Side-chain choices in a minibinder for a bacterial nucleotidyltransferase domain

The target is a bacterial polymerase beta nucleotidyltransferase domain-containing protein.

Target sequence: MIDEQRLKQTVQHIVEAAHPSRVILFGSYGRNEATENSDLDLMIIQPRVENQIEEMIHLRQILGSIGIGIDLLIYSEAEFERRRRVPGTVHYWAHREGRTLYEAAH

Starting binder: HLTKEEQKIKAELREILQKEVKKQIRLVKKGLRDRKNVSPEKIAYYADRATVLEDNLIELDEV

Structure prediction before any mutation:
Amino acid sequence: MIDEQRLKQTVQHIVEAAHPSRVILFGSYGRNEATENSDLDLMIIQPRVENQIEEMIHLRQILGSIGIGIDLLIYSEAEFERRRRVPGTVHYWAHREGRTLYEAAH
Amino acid sequence: HLTKEEQKIKAELREILQKEVKKQIRLVKKGLRDRKNVSPEKIAYYADRATVLEDNLIELDEV
């Protein structure tokens, strides 16, 4: 399992690289149900997203290996706002159960 | 055209996405067999996550 110090460092690297408006920890870690084999599930919300896949590749290149699996879901603020209101979506549950690890000042 | 390092990361990303899609599908099936303990909303969440990940896989193959 990842500890809070490594999680904080990982989030800081994401913030510096992607300039997100919000980073949400969801999935098993967000529910406090993580085990030794759990992946780290992060939803990264950016003001705009030009190419989601290129951003995924970019972030993985910057983060490198951190010793556990990471799932990165990347969405614009507009898409997150729209989808979080639709029950059953990953955005809805990330919003409802997730733990906000970073939020830009506004 | 991806660099050599980016091609390696793309291959790793493909494996991660494929594994996660399979995991979500297993969770859908498990939830359907155990509706007493797994809500319809949670089953829908697993299905939606599989869908967004499959869309990512399609987009990845185009890069």
């Amino acid at each position: 399992m990842i500890d809070e110090q490594r999680l904080k460092q990982t989030v800081q690297h994401i913030v510096e690289a992607a300039h997100p408006s919000r980073v949400i920890l969801f999935g098993s870690y967000g529910r406090n149900e993580a085990t030794e084999n759990s992946d780290l599930d992060l939803m990264i919300i950016q003001p705009r997203v030009e190419n989601q896949i290129e951003e995924m590749i970019h972030l993985r290149q910057i983060l490198g290996s951190i010793g556990i699996g990471i799932d990165l879901l990347i969405y614009s603020e507009a898409e997150f706002e729209r989808r979080r209101r639709v029950p059953g979506t990953v955005h809805y549950w990330a919003h409802r159960e997730g733990r906000t690890l970073y939020e830009a000042a506004h | 055209h991806l660099t050599k390092e980016e091609q390696k990361i793309k291959a790793e990303l493909r494996e991660i996405l494929q594994k996660e899609v399979k995991k979500q599908i297993r969770l859908v099936k498990k939830g359907l067999r155990d509706r007493k303990n797994v809500s319809p909303e949670k089953i829908a969440y697993y299905a939606d996550r599989a869908t967004v990940l499959e869309d990512n896989l399609i987009e990845l193959d185009e890069v």

Every structure and binding outcome here is predicted by computation rather than measured.

Round 1. Problem: In the binder's first helix, Glu6 rests against target Ile57, and Glu20 lies near target Asp39, Asp41 and Asp71. Do glutamine in place of Glu6 and arginine in place of Glu20 make the association less stable? Solution: No, it is predicted to be far more stable, and this variant becomes the baseline for further substitutions. Gln6 adds a hydrogen bond to target Gln61, while Arg20 forms salt bridges with Asp39 and Asp71. Turning repulsion into attraction probably helps, though the two substitutions share the credit.

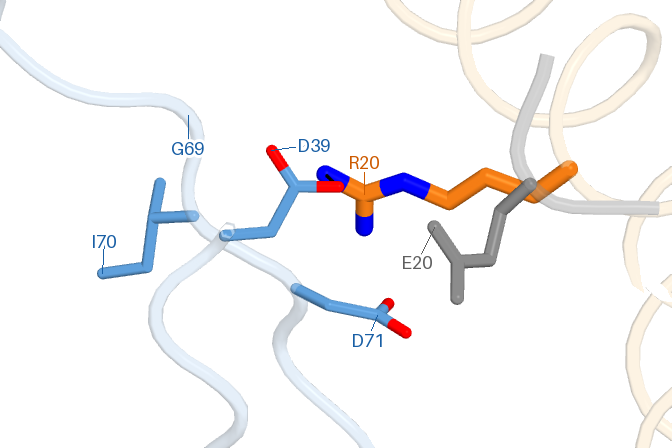
Arginine (orange) in place of Glu20 (gray), with target Asp39, Ile70 and Asp71 in blue. Dashes in these pictures mark polar contacts in a single prediction; some don't hold up in repeat predictions, and the text doesn't count them.

Round 2. Problem: Second-helix Asn56 touches target Ile53, and terminal Val63 touches target Ile53 and Glu54. Is a binder with phenylalanine in place of Asn56 and leucine in place of Val63 better, worse or the same as the baseline? Solution: Far worse, by prediction. Phe56 meets target Gln52, Met56 and Leu73, but both new residues lose Ile53, which may be the costly part.

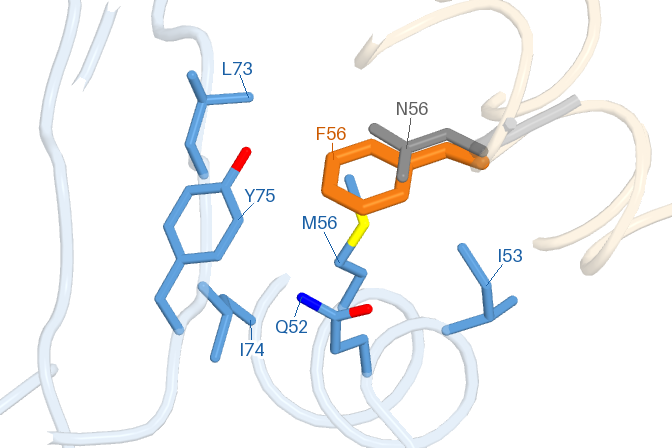
Phenylalanine in place of Asn56, with target Gln52, Ile53, Met56 and Leu73.

Round 3. Problem: First-helix Ile9 lies against target Ile57, Arg60 and Gln61, and binder Asn56 against target Ile53. True or false: leucine in place of Ile9, with aspartate in place of Asn56, changes binding very little. Solution: False; predicted binding deteriorates sharply. Leu9 keeps only Gln61, and Asp56 merely grazes the target. Looser packing at either site could be responsible.

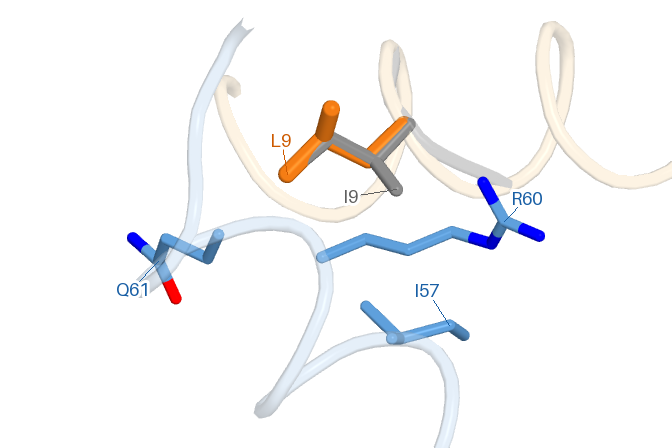
Leucine in place of Ile9, with target Ile57, Arg60 and Gln61.

Round 4. Problem: Lys10, in the first helix, contacts target Ile57. How does valine in place of Lys10 affect affinity? Solution: Predicted affinity decreases. Valine still reaches Ile57, but binder Leu2, Leu13 and Val63 each lose a contact. Valine's branched shape suits helices poorly and may shift how this one sits.

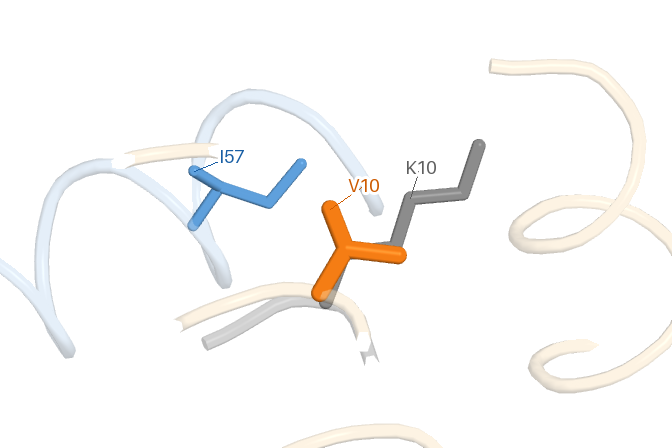
Valine in place of Lys10, with target Ile57.

Round 5. Problem: Second-helix Asp48 forms a salt bridge with target Arg83, touches target Thr89 and hydrogen-bonds to the backbone of target Val90. Does glutamine in place of Asp48 destabilize the association? Solution: Yes, the modelled association is less stable. Gln48 exchanges all three interactions for a contact with target Gly88, suggesting that the site prefers a short, negatively charged side chain.

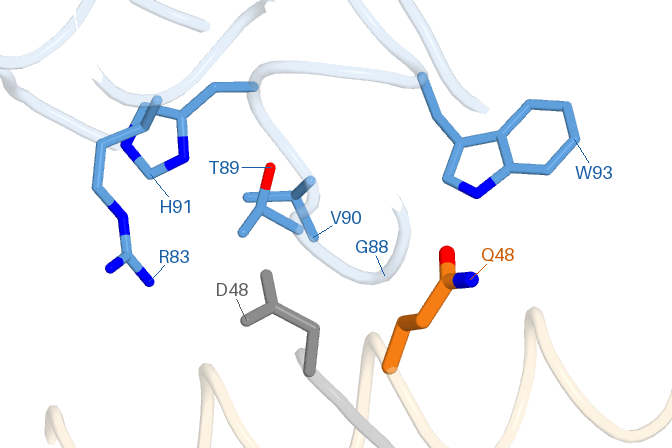
Glutamine in place of Asp48, with target Arg83, Gly88, Thr89 and Val90.

Round 6. Problem: On the second helix, Asn56 touches target Ile53, while Ile58 has no lasting target contact. Is binding better, worse or the same with histidine in place of Asn56 and valine in place of Ile58? Solution: About the same in the prediction, so the baseline stays. His56 keeps Ile53 and adds target Met56, and Val58 remains unengaged. Preserving the existing packing may explain the tolerance.

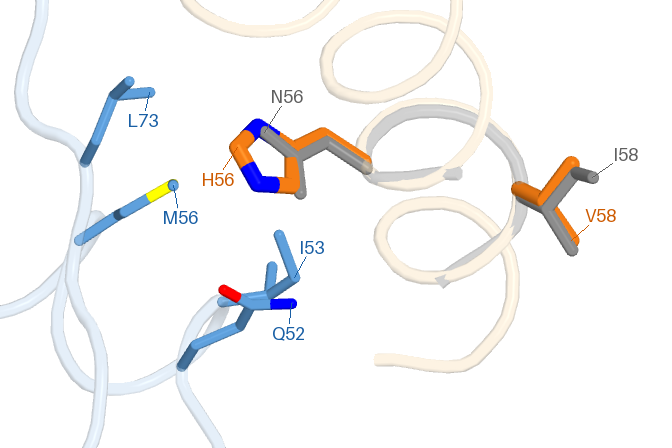
Histidine in place of Asn56 and valine in place of Ile58, with target Ile53 and Met56.

Round 7. Problem: Binder Leu60, late in the second helix, leans on target Ile53. True or false: arginine in place of Leu60 makes little difference. Solution: False; computed binding deteriorates greatly. The variant cannot be placed reliably on the target, so its contacts are unknown. A charged group is plausibly a poor partner for the hydrophobic isoleucine.

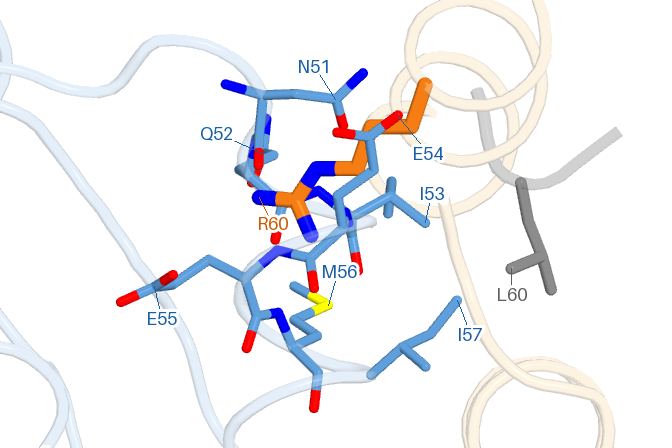
Arginine in place of Leu60, overlaid on the baseline's pose, with target Asn51 through Ile57.

Round 8. Problem: Second-helix Lys42 sits near another positive charge, target Arg31. What does tyrosine in place of Lys42 do to affinity? Solution: Predicted affinity increases, and the substitution joins the baseline. Tyr42 lies against target Trp93 and hydrogen-bonds to target Glu97, while binder Glu41 and Ala44 gain contacts nearby. Aromatic packing and relief of repulsion probably both contribute.

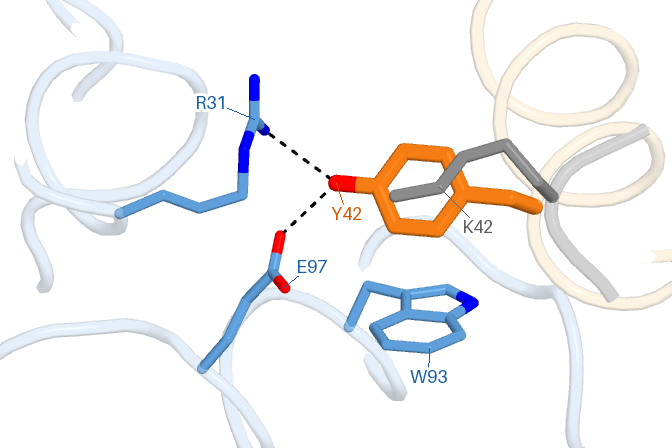
Tyrosine in place of Lys42, with target Arg31, Trp93 and Glu97.

Round 9. Problem: At the binder's ends, Leu2 touches target Ile57, and Val63 touches target Ile53 and Glu54. Do valine in place of Leu2 and leucine in place of Val63 make the complex less stable? Solution: Yes, its expected stability falls. Leu63 keeps both partners, but Val2 loses Ile57, and binder Glu5 and Gln6 lose their hydrogen bonds to target Gln61. The shorter valine may loosen this end, though its effect is not isolated.

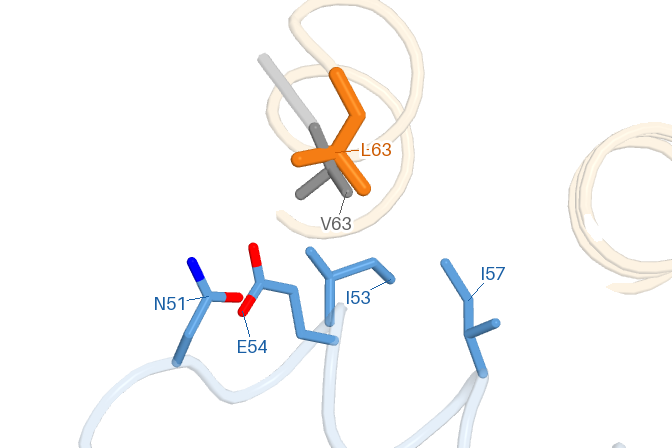
Leucine in place of Val63, with target Ile53, Glu54 and Ile57.

Round 10. Problem: Binder Asp48 engages target Arg83, Thr89 and Val90, and binder Asn56 touches target Ile53. Is a variant with asparagine in place of Asp48 and arginine in place of Asn56 better, worse or the same? Solution: It is predicted to be far worse. Asn48 retains Thr89 and Val90 but loses the salt bridge, while Arg56 adds hydrogen bonds to target Gln52 and Tyr75. The missing negative charge, the bulky arginine or both could be at fault.

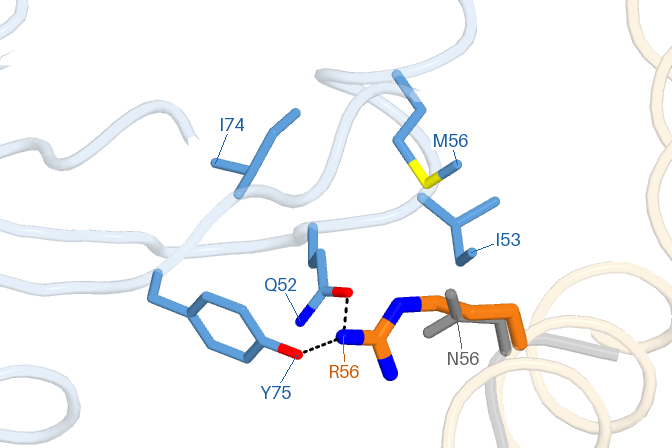
Arginine in place of Asn56, with target Gln52, Ile53 and Tyr75.

Round 11. Problem: Second-helix Glu59 also contacts target Ile53. True or false: tryptophan in place of Glu59 changes binding very little. Solution: True, as modelled, and the baseline keeps glutamate. The large ring touches the same isoleucine and finds no new partner, so extra bulk seems to buy nothing.

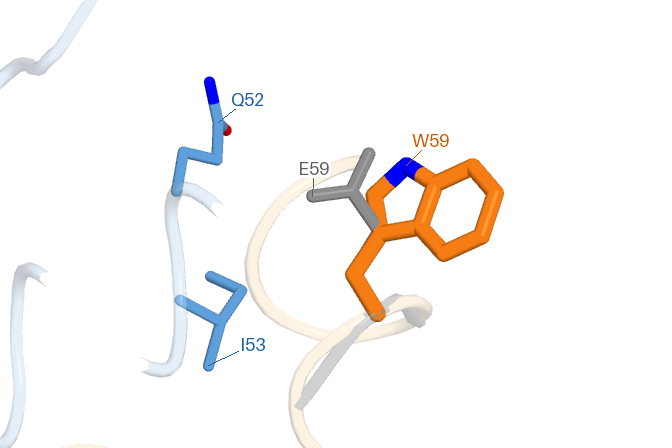
Tryptophan in place of Glu59, with target Gln52 and Ile53.

Round 12. Problem: Binder Leu53, in the second helix, makes no consistent contact with the target. What is the effect on affinity of tyrosine in place of Leu53? Solution: Computed affinity increases, giving a new baseline. Tyr53 touches and hydrogen-bonds to target Asp71, and binder Arg20 gains a hydrogen bond to the backbone of target Ile70. Tyrosine's length and hydroxyl apparently bridge a gap that leucine cannot.

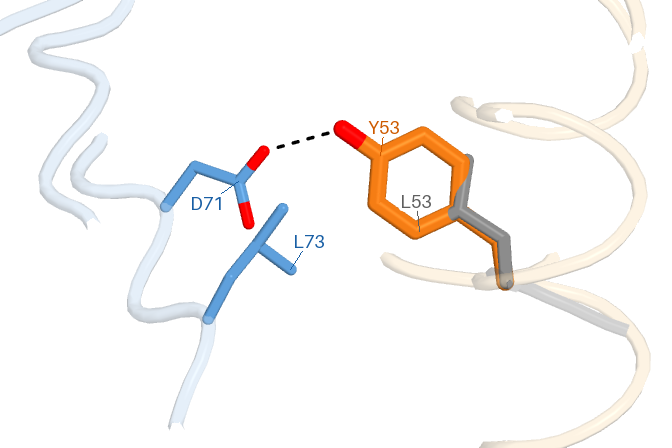
Tyrosine in place of Leu53, with target Asp71 and Leu73.

Round 13. Problem: Glu62, ending the second helix, has no regular partner on the target. Does lysine in place of Glu62 make the association less stable? Solution: No, predicted stability is about the same, and the baseline stands. Lys62 finds no partner either, which probably explains why reversing the charge matters so little.

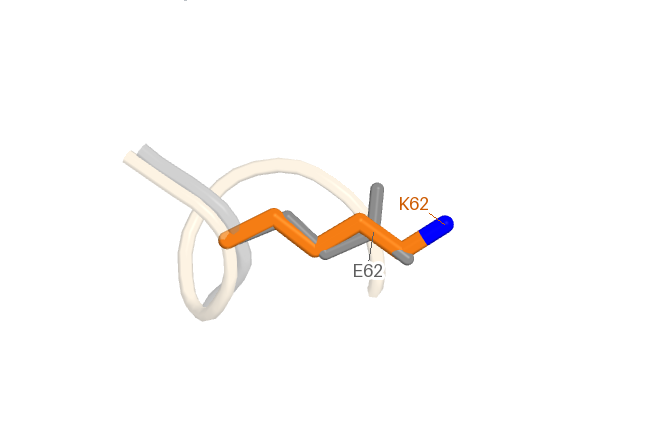
Lysine in place of binder Glu62.

Round 14. Problem: Second-helix Ala44 rests on target Gly88. Is lysine in place of Ala44 better, worse or the same for binding? Solution: Much the same, by prediction, so alanine stays. Lysine keeps the Gly88 contact and adds none, perhaps because its charged tip stays in solvent.

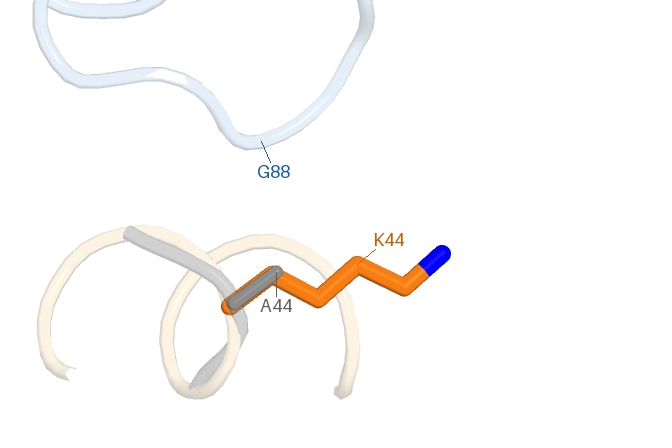
Lysine in place of Ala44, with target Gly88.

Round 15. Problem: Binder Arg20 engages target Asp39, Ile70 and Asp71, while binder Tyr42 now engages target Arg31, Trp93 and Glu97. True or false: glutamine in place of Arg20, with lysine in place of Tyr42, hardly alters binding. Solution: False; modelled binding deteriorates. Gln20 offers only a hydrogen bond to Asp39. Lys42 forms a salt bridge with Glu97, but loses Trp93 and faces the like charge of Arg31. Round 8 suggests that losing tyrosine hurts, and losing arginine's salt bridges may add to the cost.

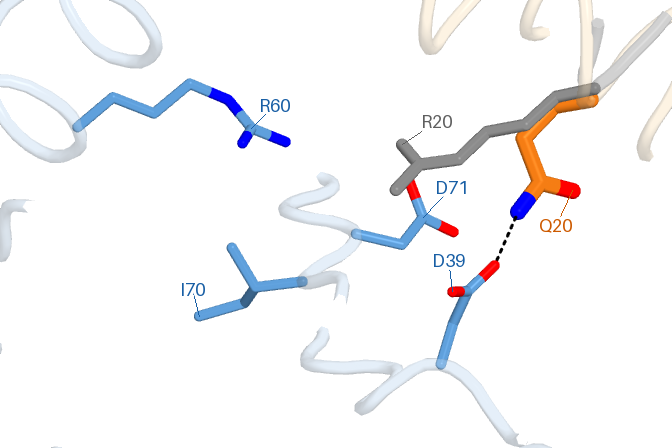
Glutamine in place of Arg20, with target Asp39, Arg60, Ile70 and Asp71.

Round 16. Problem: First-helix Leu13 nestles against target Met56 and Arg60. How does affinity respond to lysine in place of Leu13? Solution: Predicted affinity drops steeply. Lys13 keeps Met56 and hydrogen-bonds to the backbone of target Ile70, but loses Arg60. The new bond probably cannot repay the cost of putting a positive charge between a methionine and an arginine.

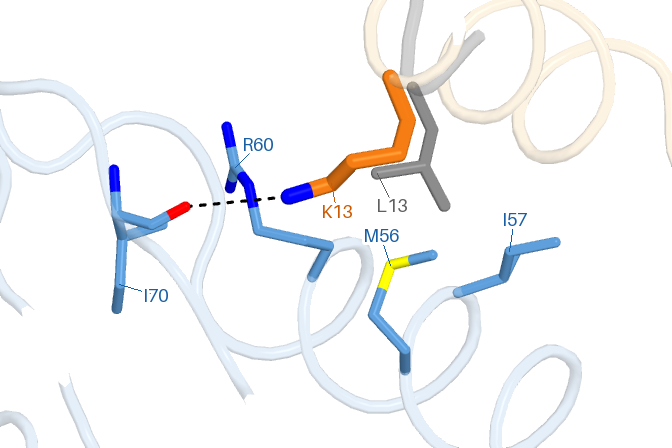
Lysine in place of Leu13, with target Met56, Arg60 and Ile70.

The best design overall carries Gln6, Arg20, Tyr42 and Tyr53, and is predicted to bind far better than the starting binder.

Final sequence: HLTKEQQKIKAELREILQKRVKKQIRLVKKGLRDRKNVSPEYIAYYADRATVYEDNLIELDEV

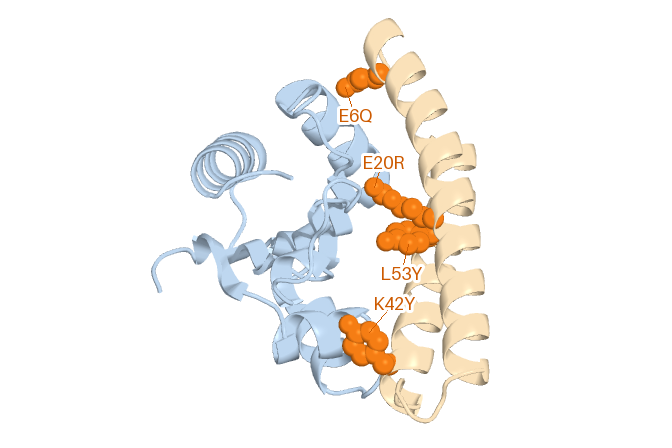
The final complex, with the target pale blue, the binder pale orange and side chains that differ from the start as orange spheres.

The predictions favor a binder that matches this target's charges and covers its hydrophobic surface. Binder Arg20, Arg49 and Tyr53 supply positive charge and a hydroxyl to the acidic patch of target Asp39, Asp41 and Asp71, while a short acid at binder position 48 pairs with target Arg83. Aromatic Tyr42 and Tyr45 on the binder cover target Trp93. Binder Leu2, Ile9, Leu13 and Leu60 provide aliphatic packing along the target helix bearing Ile53, Met56 and Ile57, with binder Gln6 as a polar partner for target Gln61.

The predictions disfavor positive charge at binder positions 13 and 60, valine at 10, glutamine at 48 and, probably, an acid at 20. Position 56 calls for caution: histidine is tolerated, whereas phenylalanine, aspartate and arginine each appear in a much poorer variant, always alongside another substitution. The changes tried at 44, 58, 59 and 62 bring no clear predicted gain or loss.